Minibinder design review: a YadA family adhesin

The binder covers a stretch of helix and a neighbouring face of beta strands on its target, a YadA family autotransporter adhesin from the Burkholderia cepacia complex. The helix presents charged and small side chains, while the strands are largely hydrophobic, with a polar turn at one edge. All structures here are predicted, and every binding outcome is computed from them rather than measured.

Target sequence: MNNIPYKVNDPGAPAPRASGNGAIAGGGGALASGDGSVALGKNATAAGNNSVAIGSGSVATDPNTVSIGAPGSERRLTNVAPAINGTDAVNLNQVDGAVASGVSQANSYTDRRIATTNSAINDVAKKAYSGIAAATALTMIPDVDLGKSIAVGVGGATFQGHAAAAIGMSARITENLKLKVGVGLSGAGNTYGGGVSYQW

Starting binder, 80 residues: SILANIAKIQGVIDFARDNYRDAKARKAEVERELADPDLDPDMRALREQEVLDLEHNMATNKFAMRLGRSFIKMLEKKLQ

Predicted structure:
Amino acid sequence: MNNIPYKVNDPGAPAPRASGNGAIAGGGGALASGDGSVALGKNATAAGNNSVAIGSGSVATDPNTVSIGAPGSERRLTNVAPAINGTDAVNLNQVDGAVASGVSQANSYTDRRIATTNSAINDVAKKAYSGIAAATALTMIPDVDLGKSIAVGVGGATFQGHAAAAIGMSARITENLKLKVGVGLSGAGNTYGGGVSYQW
Amino acid sequence: SILANIAKIQGVIDFARDNYRDAKARKAEVERELADPDLDPDMRALREQEVLDLEHNMATNKFAMRLGRSFIKMLEKKLQ
């Protein structure tokens, strides 16, 4: 076994210790005390069962983990391929891509909802303003006078820049009874109505 | 005068005709938008309701034109 491609160059360092059952320790002062643990690097410590500490000074205390550093002495994991399965490590490009896609989708959804809401508000406002103008025009048609049987007439109005006109009639049914009907017209909202009065 | 009143009623008929024409043009525009299979479903529902509203508006303006013409005929008889 003199030709193993594995060497430690640390003269004078304490021997590595693999005190855990089935543990592996490599490097001066490395300690693998967890069962089935691996400590690889100068003073690396793998105390957790089934833990792996990789790199000089790395500490793995939690079971079933791989540590590549220690608090205040963290290492980056580089050249990580894009994750495919749910337990794979992700790389930063995947995170950036997912965030960009999520933001794009949220912005598109928001734009569609705003456009729909603005369209609905504009439709309601146009109908409401036009309807007010039409109703006002309808009220401006003069009534039938005493001594007359039927009046037909027209009215006009505007409200908030929306023009309206109306056409209608009133009739004296009896000496005491009058009837009125009419239609108010606008570009977006039309109205019609009628009324009856009894007078004495 | 009777002629002045006929002119006022004709003005309302003209207004109703213009409303009818504008609603018809808007309806055609909305129907072209509805032909897009990718139209947002919420917008599609809104535009479908707009078509119904435009059809009602067109019918009411057309009725008002008939009524106005009938009133003019009544007034023209008084000129004879």

On the binder's first helix, V12 and F15 lie against the target strands. Its second helix runs from salt bridges with the target helix, made by D42 and D53, to hydrophobic strand contacts at A64 and F71. Each design is compared with the baseline, the best binder up to that point.

The pair L46S and D53E yields a binder predicted to grip the target less firmly than the starting baseline. Beforehand, binder L46 rests on target A120 and binder D53 pairs with target K127. The edited binder cannot be placed reliably, so its contacts are unknown and neither edit can be singled out.

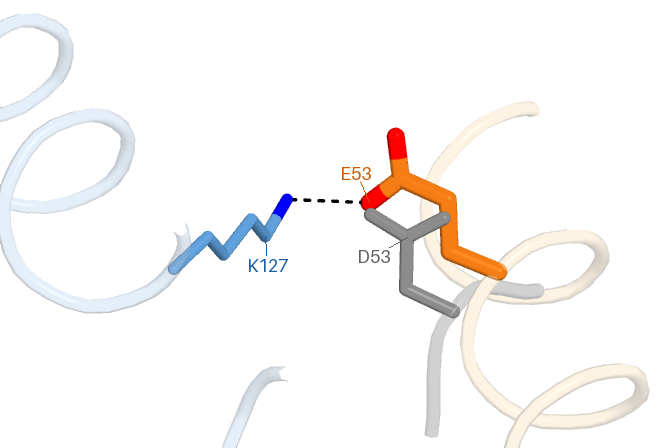
Binder edit D53E beside target K127, with the old side chain in gray, the new one in orange and the target in blue. Each close-up shows one of several predicted models, with close polar atoms joined by dashes; only those that persist from model to model count as bonds in the text.

Following D42V, the binder is expected to bind less tightly. The aspartate forms a salt bridge with target R113, whereas valine lies against target T116. A small nonpolar contact probably cannot make up for the lost charge pair.

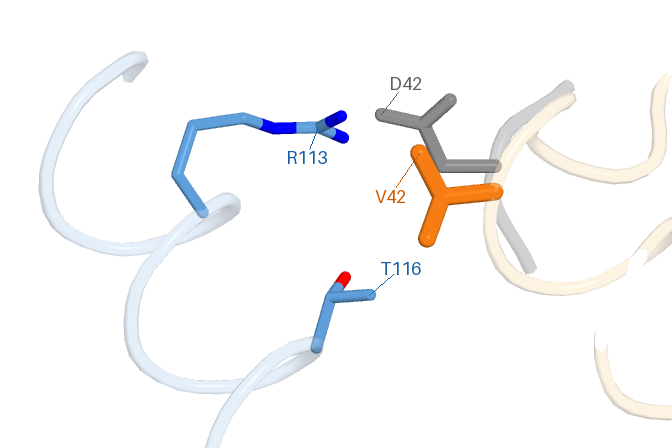
Binder edit D42V with target R113 and T116.

Carrying V12L and D42H, the binder is severely impaired in predicted binding. Binder V12 sits on target V154 and A165, where leucine may be too bulky, and histidine removes the negative charge facing target R113. With no dependable model of the new complex, both explanations are tentative.

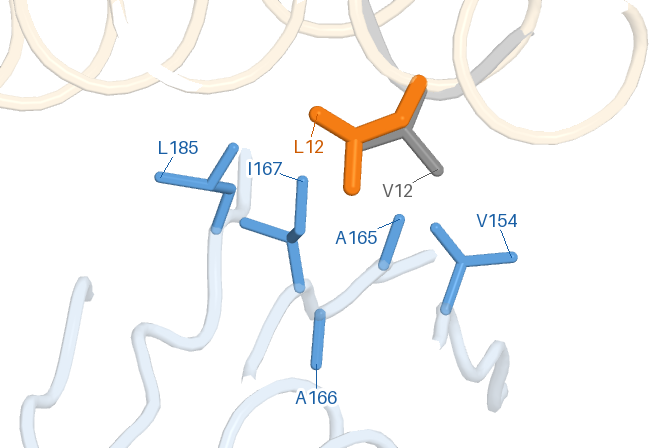
Binder edit V12L among target V154, A165, A166, I167 and L185.

Combining D53E and N57I gives a weaker modelled grip than the baseline. Glutamate keeps the salt bridge to target K127, but isoleucine trades a hydrogen bond to the backbone of target S186 for contact with target A188 and G189. Binder L46 also leaves target A120. The lost hydrogen bond is a plausible cause, though the edits are not separated.

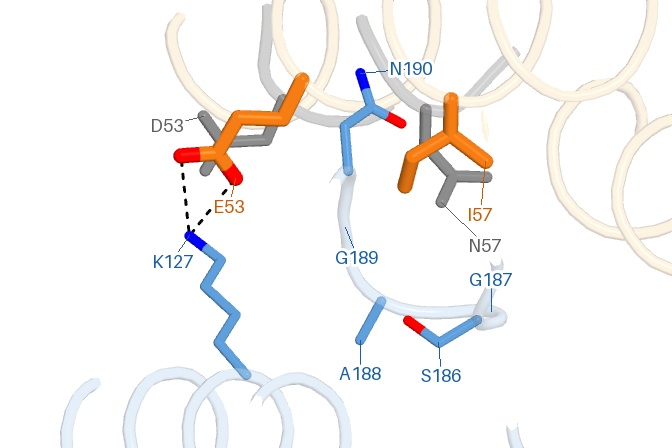
Binder edits N57I and D53E with target K127 and S186 through N190.

After K8Q and L54S, the binder is predicted to bind more tightly, and this design becomes the baseline. Binder position 8 only grazes target V154 as either residue, and position 54 has no lasting target contact before or after. The contacts do not explain the gain.

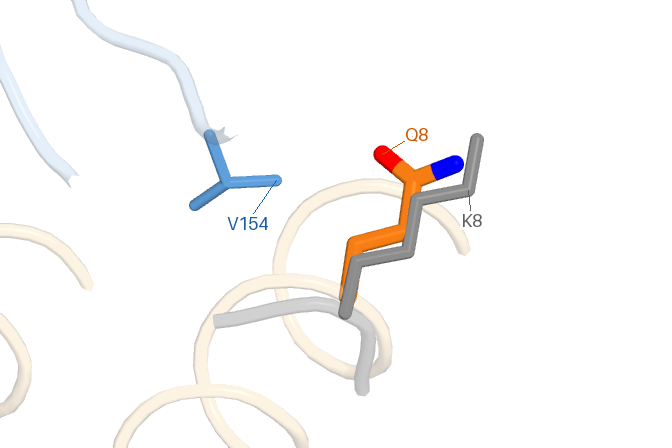
Binder edit K8Q near target V154.

With D53Y and L67A, computed binding is greatly impaired, and both edits are dropped. Tyrosine still lies against target K127 but cannot form the salt bridge, while alanine gives up a faint contact with target I167. Binder M43 also loses target S119. The missing charge may matter, as may the smaller side chain at 67.

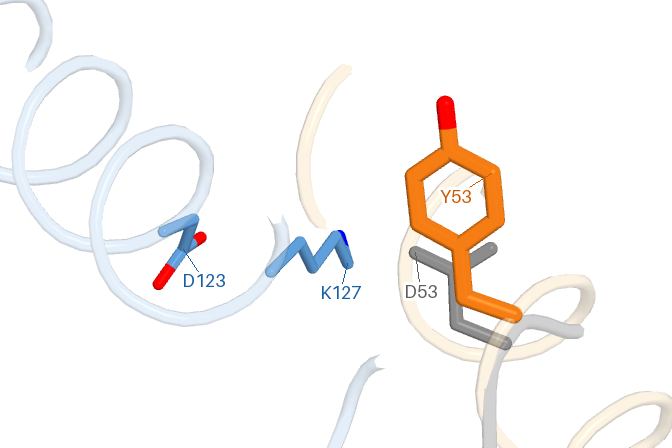
Binder edit D53Y with target D123 and K127.

N5T yields a binder expected to grip more firmly, and the edit is carried forward. Neither asparagine nor threonine holds a contact with the target, but binder I9, one helical turn away, now meets target V154. The benefit may be indirect, through a small shift in how the first helix sits.

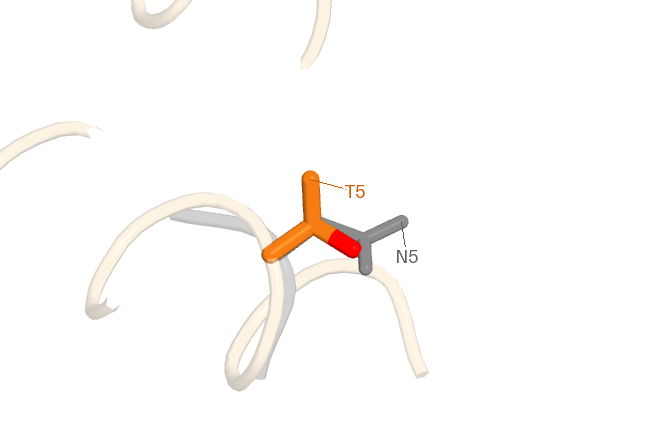
Binder edit N5T, with no target residue near enough to be drawn.

Following N61K, the binder is predicted to bind more tightly, so lysine joins the baseline. Asparagine only brushes target L185 and N190. Lysine lies against both and hydrogen bonds to target N190 and the S186 backbone. Its long carbon chain and terminal amine appear to suit this boundary between nonpolar and polar surface. The gain comes even though binder N19 loses its own bond to target S186 and binder I9 leaves target V154.

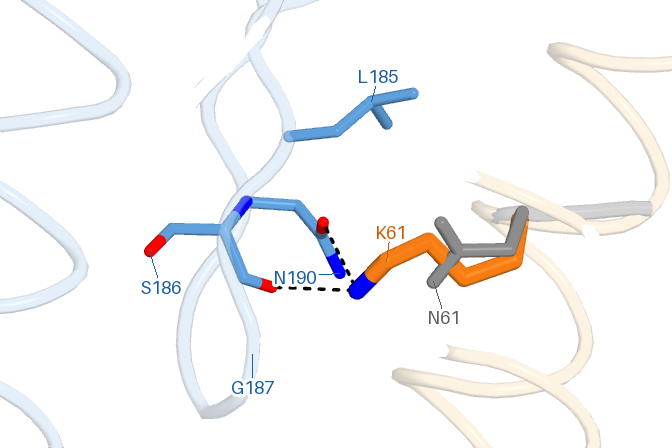
Binder edit N61K with target L185, S186, G187 and N190.

Carrying D42E, the binder is essentially unchanged in predicted binding, and the baseline keeps aspartate. Glutamate preserves the salt bridge to target R113 and adds packing against it. Set beside the valine result, this suggests that charge matters more here than length.

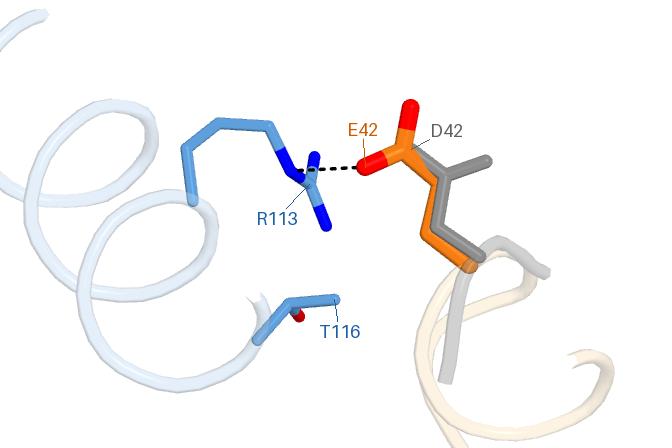
Binder edit D42E with target R113 and T116.

K61L produces a far weaker modelled grip. Leucine retains the contact with target L185 but loses target N190 and both hydrogen bonds, and binder F15 comes away from target A163. Hydrophobic contact alone seems insufficient here, which points to the value of lysine's polar tip.

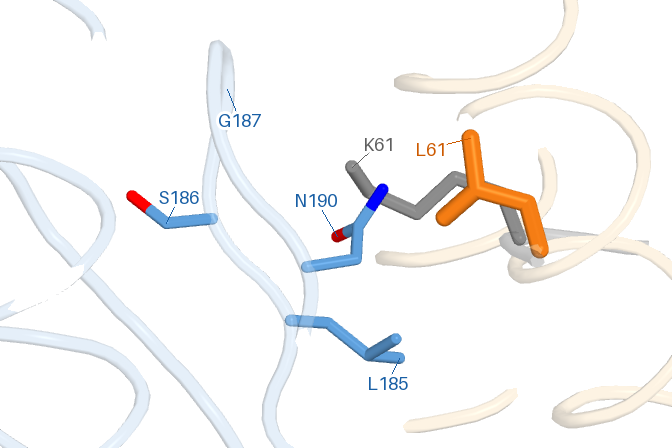
Binder edit K61L with target L185, S186, G187 and N190.

After N57T and F63W, the binder is expected to bind much less tightly. In the baseline, binder N57 hydrogen bonds to target N190 and the G187 backbone, whereas threonine merely skims that turn. Tryptophan keeps the contact with target Y192 and adds target V183, but binder T60 loses its hydrogen bond to Y192. New backbone bonds from binder N19 and K61 apparently do not compensate, and either edit could be responsible.

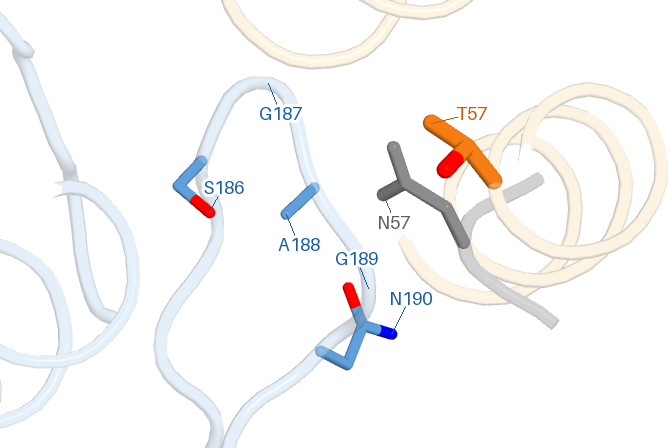
Binder edit N57T along target S186 through N190.

With L46F, computed binding is about the same, and leucine stays. Leucine touches target T116 and A120, while phenylalanine covers target S119, A120 and D123. Binder R47 loses its hydrogen bond to target S119, so gains and losses may cancel.

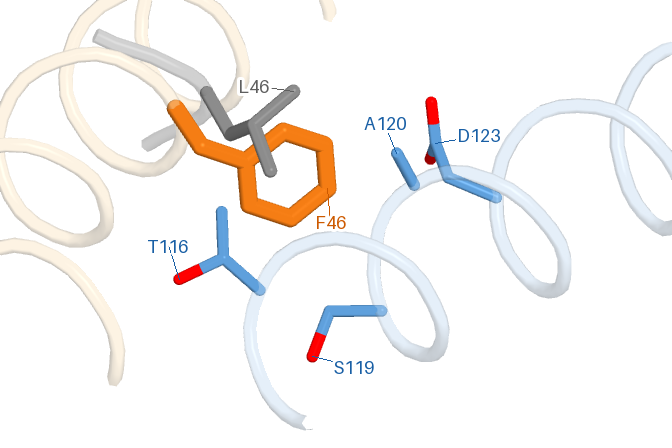
Binder edit L46F with target T116, S119, A120 and D123.

A16M yields a binder predicted to grip far less firmly. Alanine scarcely reaches target L185, whereas methionine presses against it and target I167. However, binder F15 loses target L185 and S186, and binder K61 no longer rests on target N190. The larger side chain probably crowds its neighbours out of useful positions.

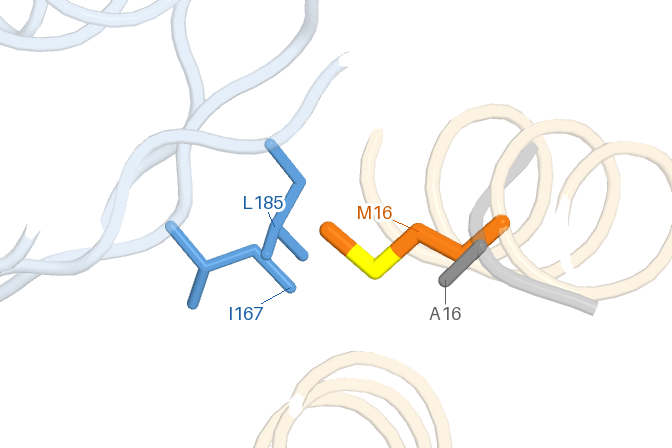
Binder edit A16M with target I167 and L185.

Following F71W, the binder is expected to bind less tightly. Both aromatic side chains cover target V152, I167, G168 and M169. Farther along the helix, binder K61 and F63 lose their packing on target N190 and Y192 respectively, suggesting that the bigger ring shifts the helix.

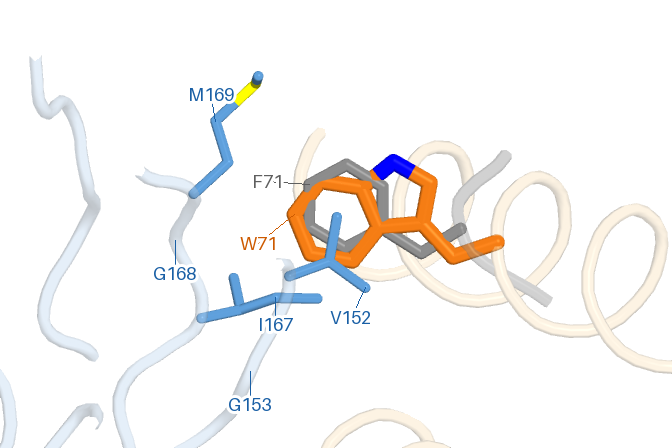
Binder edit F71W with target V152, G153, I167, G168 and M169.

Carrying F15W and K61R, the binder is strongly impaired in predicted binding. Tryptophan keeps most of phenylalanine's contacts but loses target A163. Arginine bonds to the backbone of target S186 and G187, giving up lysine's contacts with target L185 and N190. Binder N57 and R47 also lose hydrogen bonds, although some strand contacts appear elsewhere. Extra bulk at either site could be the cause.

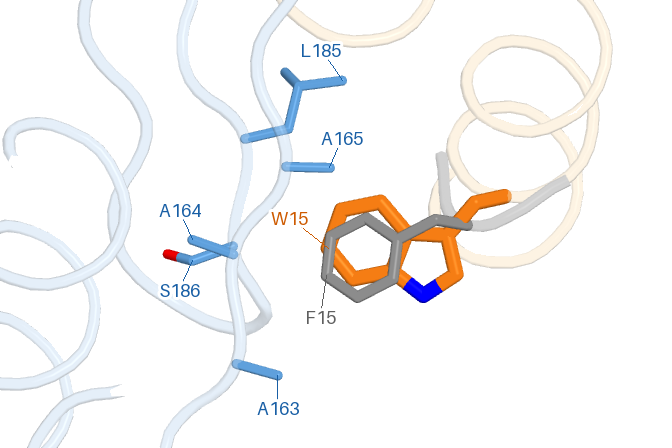
Binder edit F15W with target A163, A164, A165, L185 and S186.

F63Y leaves the modelled grip about as firm as the baseline's, and the edit is not kept. Phenylalanine rests on target Y192, while tyrosine makes no persistent target contact. This ring contact therefore seems to contribute little.

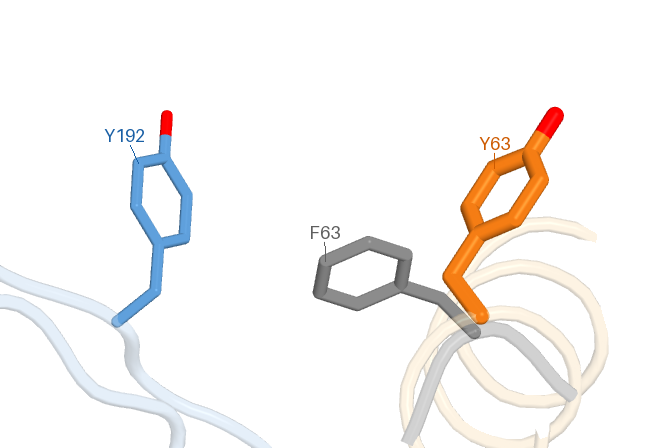
Binder edit F63Y near target Y192.

The best design overall carries N5T, K8Q, L54S and N61K. Its interface is modelled with confidence, and it is predicted to bind far more tightly than the starting binder.

Final sequence: SILATIAQIQGVIDFARDNYRDAKARKAEVERELADPDLDPDMRALREQEVLDSEHNMATKKFAMRLGRSFIKMLEKKLQ

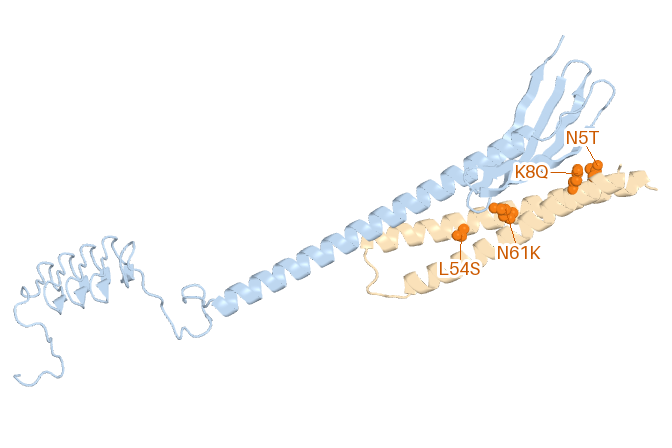
The final complex, with the target in pale blue, the binder in pale orange and the side chains changed from the start as orange spheres.

Against the target helix, the predictions favor acidic binder residues: aspartate or glutamate at 42 for target R113, and aspartate at 53 for target K127, although 53 is only ever changed alongside another position. Binder position 46 accepts leucine or phenylalanine. At the target turn from S186 to N190, they favor side chains that can hydrogen bond, most clearly lysine at 61, which also lies against target L185, and probably asparagine at 57. Threonine at 5 and the pairing of glutamine at 8 with serine at 54 are favored too, despite little direct contact.

On the target strands, the predictions favor keeping the binder's hydrophobic residues at their existing size: V12, F15, A16 and F71. Enlarging 16 or 71 alone weakens predicted binding, and paired edits suggest the same caution at 12 and 15. The changes to avoid are added bulk against these strands, loss of the charges facing the helix, and nonpolar replacements for the hydrogen bonding residues at the turn.